Nanobody design against an AlpA family transcriptional regulator

The site on this AlpA family transcriptional regulator, from the Rhizobium/Agrobacterium group, is crowded with lysines and arginines. Such side chains pose a double problem, because their charged tips need polar partners or water while their long stems are largely hydrocarbon. All structures and binding effects here were computed and would need confirming by experiment.

Target sequence: MHKFDNPNALLTLEEVAEYVGCARSTVYRLVAEGELPRFFKIGKINFMRVATLRTFIEKREQSALAA

Starting nanobody: QVQLQESGGGLVQAGGSLRLSCAVSGITIDDYDMYWYRQAPGKQRELVAIIIDDDDIYYADSAKGRFTISRDNTKNTVYLQMDNLKPEDTAVYYCNARRNSDRYWGQGTQVTVSS

Numbering is sequential along each chain and follows no antibody scheme. In the starting model, the nanobody's CDR2 lay against the helical residues Arg24, Tyr28 and Arg29 of the target, while CDR1 and CDR3 met the strand and loop region from Lys41 to Asn46. All mutations were in the nanobody, and each round was built on and compared with the best design so far, called the reference.

Round 1. D55E/R98Y changed Asp55 in CDR2, which had no steady target contact, and Arg98 in CDR3, which sat near the like charge of target Arg38. Predicted binding showed no clear movement, and the starting design remained the reference. Glu55 only grazed target Arg24, as Tyr98 did Arg38, so removing the apparent repulsion brought no evident benefit.

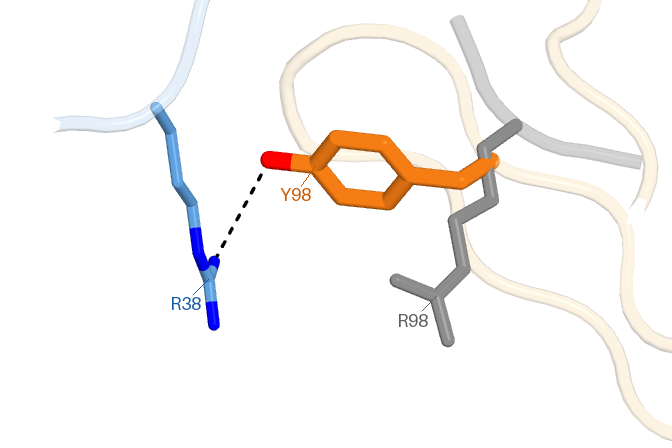
R98Y beside target Arg38, with the old side chain gray, the new one orange and target residues blue. In every panel, a dashed line is a polar contact in that particular model; the text counts only contacts that most of the models share.

Round 2. Y32D/R99D replaced Tyr32 in CDR1, which brushed target Lys41, and Arg99 in CDR3, which packed against that lysine and hydrogen-bonded to the backbone of target Gly43. Judged against the reference, the pair weakened predicted binding and was dropped. No reliable pose emerged. Aspartate may have been too short to replace the arginine's packing, however suitable its charge looked.

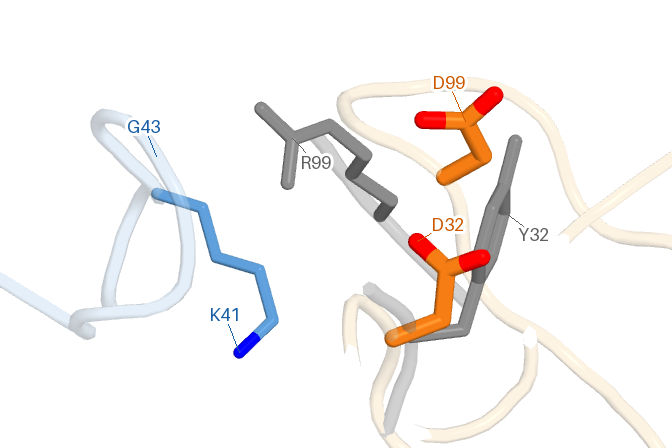
R99D and Y32D laid onto the earlier pose, with target Lys41 and Gly43.

Round 3. D30E/I52S lengthened Asp30 in CDR1, which lay against target Lys44 in a salt bridge, and replaced Ile52 in CDR2, which rested on target Tyr28. Predicted affinity went down, and the variant was set aside. Its position on the target was uncertain. Glutamate preserved the charge, so the loss of nonpolar surface with serine seemed the likelier cause.

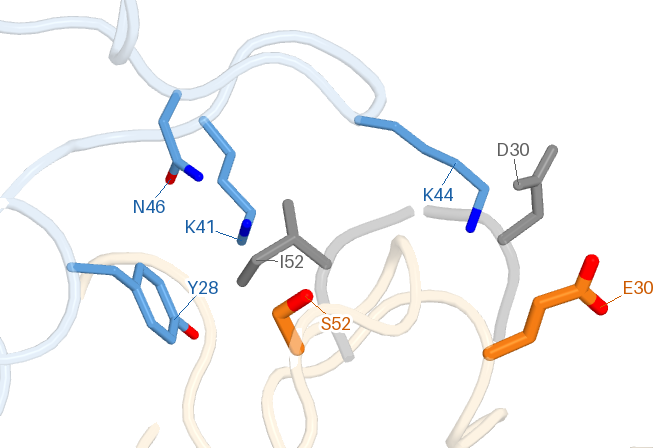
I52S and D30E with target Tyr28, Lys41, Lys44 and Asn46.

Round 4. I52V/Y58R altered CDR2 residues that both leaned on target Tyr28, with Tyr58 also reaching target Arg29. The modelled effect on binding was downward, leaving the reference unchanged. The complex could not be modelled with confidence. Valine offered less packing surface and arginine added positive charge near Arg29, either of which could have hurt.

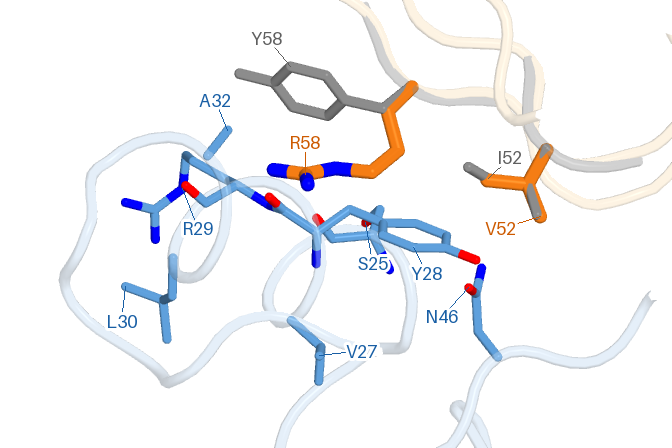
I52V and Y58R laid onto the earlier pose, with target residues including Tyr28, Arg29 and Ala32.

Round 5. D33N/R99K neutralized Asp33 in CDR1, which formed a salt bridge with target Lys41 and a hydrogen bond with target Asn46, and replaced Arg99 beside target Lys41 and Gly43. Relative to the reference, computed binding diminished, and neither mutation was kept. Although both looked conservative, no dependable pose remained. Asparagine's inability to form the salt bridge was a plausible reason.

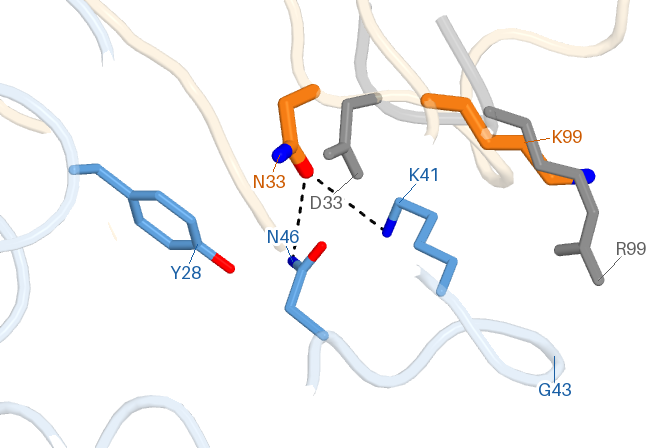
D33N and R99K with target Tyr28, Lys41, Gly43 and Asn46.

Round 6. Y58F/R98K removed the hydroxyl from Tyr58, which lay on target Tyr28 and Arg29, and shortened Arg98 near target Arg38. Predicted affinity stayed about the same, so the reference stood. Phe58 packed against target Ser25 and Tyr28, while Lys98 made only slight contact with Arg38. The ring at position 58 appeared to matter more than its hydroxyl in this pose.

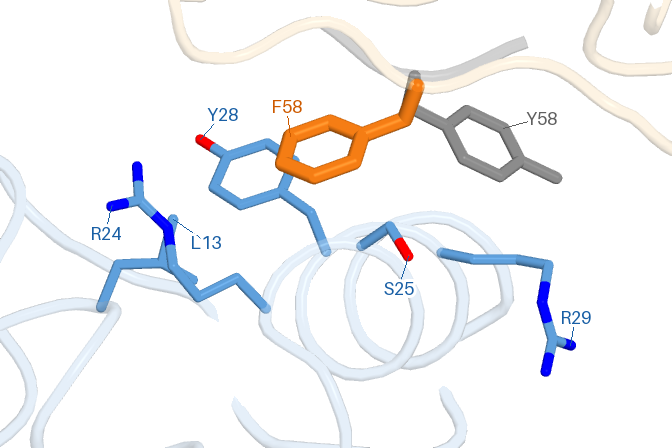
Y58F with target residues including Ser25, Tyr28 and Arg29.

Round 7. D33Q/Y58E replaced Asp33, the partner of target Lys41 and Asn46, and the Tyr58 ring that covered target Tyr28 and Arg29. Binding was predicted to decline, and the pair was discarded. The model settled on no convincing pose. Any attraction between Glu58 and Arg29 apparently could not offset losing both a ring and a salt bridge.

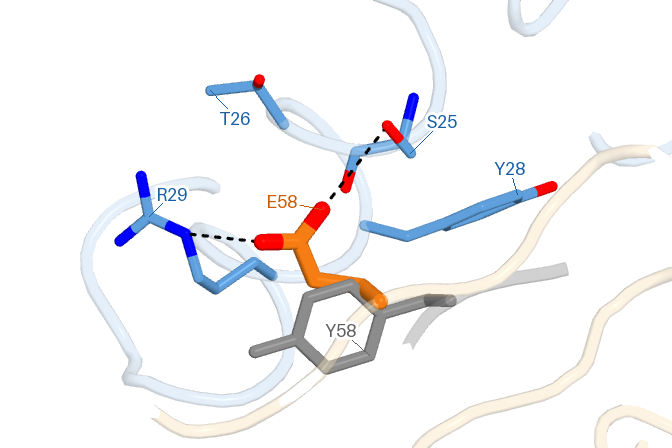
Y58E with target Ser25, Thr26, Tyr28 and Arg29.

Round 8. D33Y/D56V removed the acid facing target Lys41 along with Asp56 in CDR2, which formed a salt bridge with target Arg24 and touched target Tyr28. Against the reference, the variant showed poorer modelled binding and was not retained. Its pose was unreliable. Lost charge pairing or the bulk of Tyr33 could have been responsible.

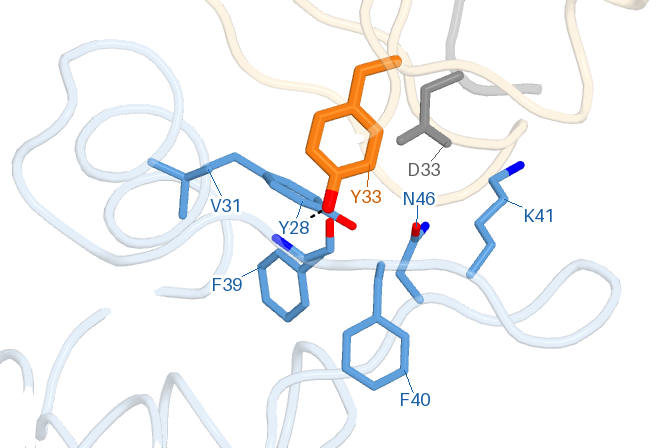
D33Y with target residues including Tyr28, Lys41 and Asn46.

Round 9. D33Q/R98N put neutral amides in place of Asp33, paired with target Lys41, and Arg98, close to target Arg38. Predicted affinity fell, and the starting design was kept. No trustworthy pose was found. Since position 98 had tolerated other residues and every Asp33 replacement had accompanied a lost pose, suspicion fell mainly on D33Q.

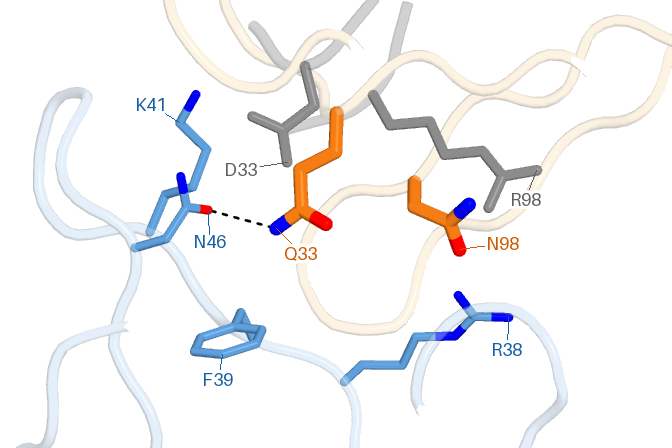
D33Q and R98N with target Arg38, Phe39, Lys41 and Asn46.

Round 10. D31Y/I52W introduced aromatics at Asp31 in CDR1, which only skimmed target Lys41 and Lys44, and at Ile52, which rested on target Tyr28. The predicted direction for binding was upward, and this variant became the reference. In a shifted pose, Tyr31 packed against target Lys44, and Trp52 against target Tyr28 and Ala32. Nanobody Ile50 also reached Ala32, and Asp54 gained a salt bridge to target Arg24 and a hydrogen bond to Tyr28, while Asp33 lost its bond to target Asn46. Broader packing probably helped, though neither ring could be credited alone.

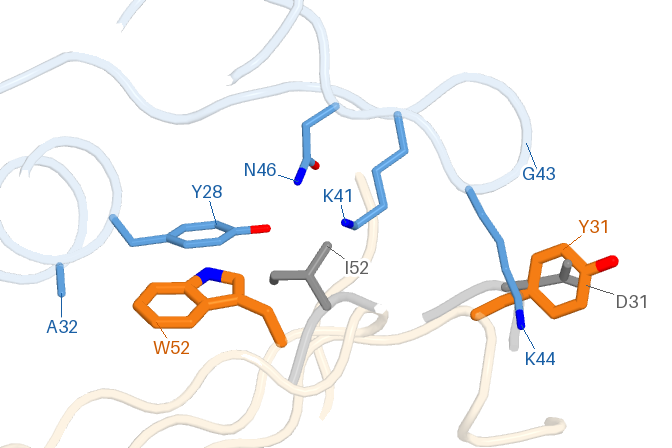
I52W and D31Y with target residues including Tyr28, Ala32 and Lys44.

Round 11. Y35S/R99Y changed Tyr35 in CDR1, which had no persistent target contact, and Arg99, which engaged target Lys41 and the Gly43 backbone. Compared with the new reference, predicted binding was weaker, and the pair was dropped. Tyr99 reproduced the arginine's contacts, Ser35 made no steady ones, and nanobody Tyr31 gained packing on Gly43. The contacts did not explain the decline.

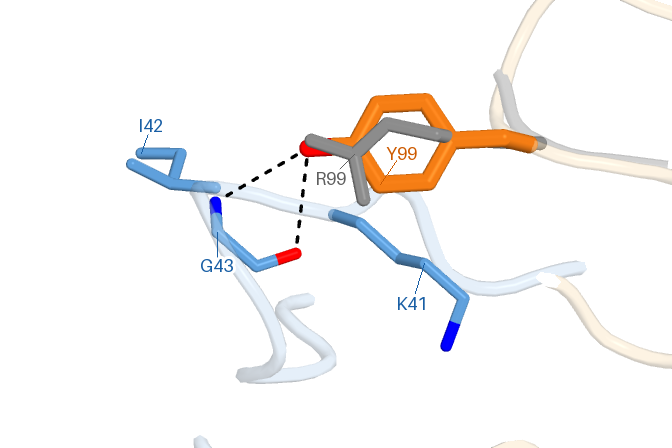
R99Y with target Lys41, Ile42 and Gly43.

Round 12. D56A/R103T removed Asp56, which paired with target Arg24 and touched target Tyr28, and Arg103 in CDR3, which lay near target Arg38. Predicted affinity rose, and both mutations were carried forward. Ala56 still packed against Tyr28, while Thr103 had no steady target contact. Relief of repulsion from Arg38 may have helped, and the lost salt bridge was perhaps dispensable because nanobody Asp54 also engaged Arg24.

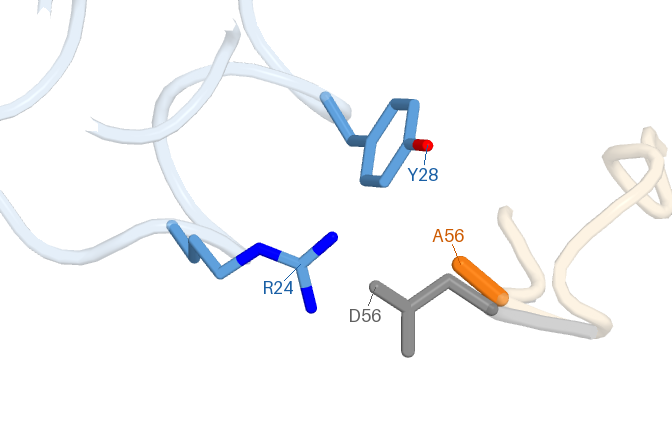
D56A with target Arg24 and Tyr28.

Round 13. D54G/R98E removed the CDR2 side chain of Asp54, which paired with target Arg24 and both packed and hydrogen-bonded with target Tyr28, and reversed the charge of Arg98, which lay against target Arg38. Computed binding moved downward, so the round 12 design stayed. Glu98 formed a salt bridge with Arg38, as did nanobody Asp30 with target Lys44, but Gly54 had no lasting contact. Nanobody Asp53 also lost its salt bridge to target Lys41, and Tyr58 its hydrogen bond to target Glu33. These losses apparently outweighed the new charge pairs.

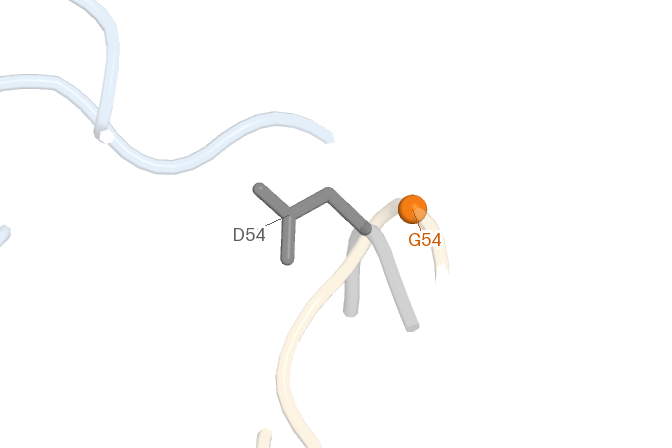
D54G with the old binder laid onto the new pose, and no target residue near enough to be drawn.

Round 14. D30G/D54G placed glycines at Asp30, whose backbone hydrogen-bonded to target Lys44, and at Asp54, the partner of target Arg24 and Tyr28. Judged against the reference, predicted binding was far weaker, and the variant was discarded. Gly30 scarcely reached Lys44, and Gly54 made no steady contact. Nanobody Asp33 and Asp53 gained hydrogen bonds to target Asn46, but Asp53 lost its Lys41 salt bridge and Tyr58 left target Glu33. The glycines may have loosened both loops besides removing contacts.

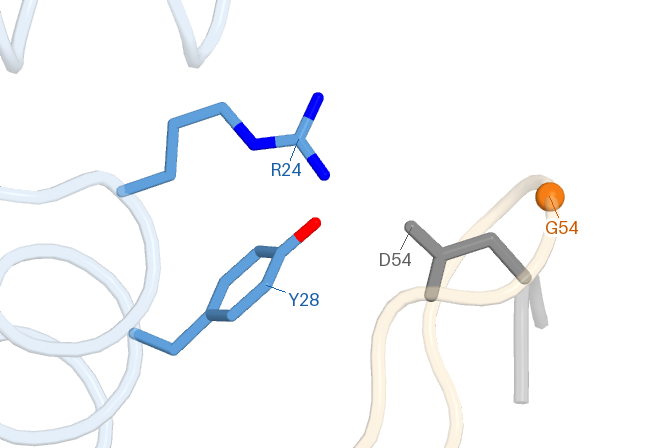
D54G with target Arg24 and Tyr28.

Round 15. D53N/A56M neutralized Asp53 in CDR2, which formed a salt bridge with target Lys41, and enlarged Ala56, which touched target Tyr28. Predicted affinity went up, making this the reference. Asn53 hydrogen-bonded to Lys41 and the backbone of target Lys44, while Met56 spread across target Ser25 and Tyr28. Nanobody Asp30 traded its backbone bond to Lys44 for a salt bridge, Tyr31 added packing on target Gly43, and Asp54 lost its salt bridge to target Arg24. The gain could have come from methionine's greater reach or from the amide, which donates hydrogen bonds as aspartate normally cannot.

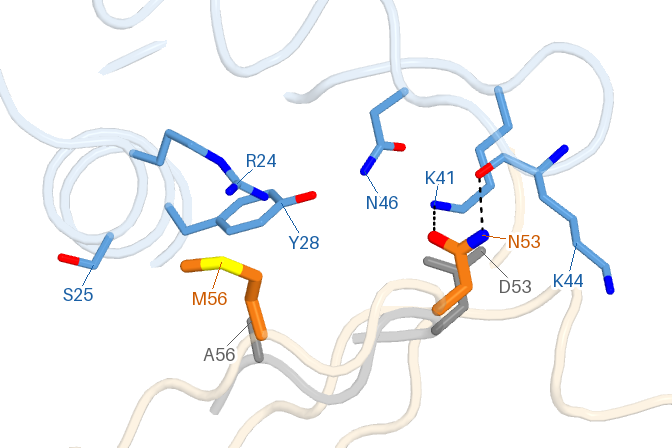
D53N and A56M with target residues including Ser25, Tyr28, Lys41 and Lys44.

Round 16. Y31D/W52N substituted small polar residues for Tyr31, which covered target Gly43 and Lys44, and Trp52, which lay on target Tyr28. Modelled binding dropped sharply, and both rings were retained. The variant had no credible pose. Together with round 10, this suggested that aromatic packing at one or both positions anchored the nanobody.

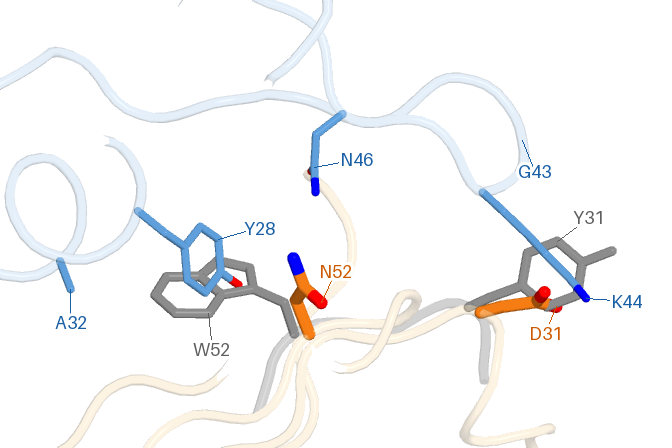
W52N and Y31D with target residues including Tyr28, Gly43 and Lys44.

Round 17. D54G/N100D removed Asp54, still packed and hydrogen-bonded against target Tyr28, and changed Asn100 in CDR3, which lay along target Lys41 and hydrogen-bonded to its backbone. Against the reference, binding was predicted to be much poorer, and the pair was dropped. The pose could not be established. D54G had appeared only in weaker variants, and Asp100 may also have lacked a hydrogen bond donor needed by the target backbone.

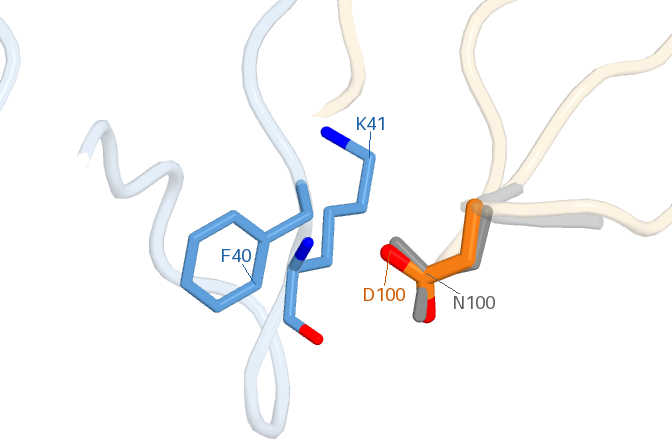
N100D laid onto the earlier pose, with target Phe40 and Lys41.

The best design overall came from round 15 and carried D31Y/I52W/D53N/D56M/R103T. Its interface was modelled with confidence, and its predicted binding was far better than that of the starting nanobody.

Final nanobody: QVQLQESGGGLVQAGGSLRLSCAVSGITIDYYDMYWYRQAPGKQRELVAIIWNDDMIYYADSAKGRFTISRDNTKNTVYLQMDNLKPEDTAVYYCNARRNSDTYWGQGTQVTVSS

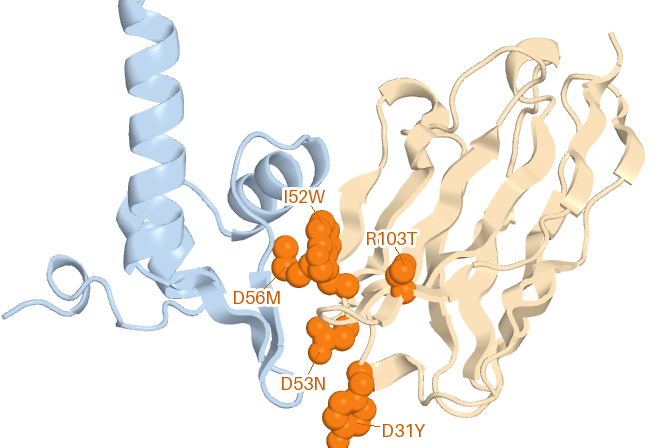
The final complex, with the target pale blue, the nanobody pale orange and side chains that differ from the start as orange spheres.

Because mutations always came in pairs, the preferences at single positions remained inferences. On the target helix, the predictions favored broad nonpolar packing: Trp52 and Met56 on target Tyr28, Ile50 on target Ala32, and a ring at position 58, where tyrosine finally lay across target Arg29, Ala32 and Glu33. Asp54 supplied both packing and a hydrogen bond to Tyr28. On the strand and loop, they favored Asp33 paired with target Lys41, Asp30 paired with target Lys44, and Tyr31 over Gly43 and Lys44. Asn53, Arg99 and Asn100 added hydrogen bonds to the target backbone.

The predictions disfavored variants that replaced Asp33 or Arg99, shrank position 52, removed the ring at 58 or put glycine at 54. They also gave little support to adding acid simply because the site was basic. Both later improvements removed an aspartate from a salt bridge, and the best design still held Arg98 against target Arg38. What they favored was well-placed acids, supported by aromatic packing and neutral hydrogen-bonding groups.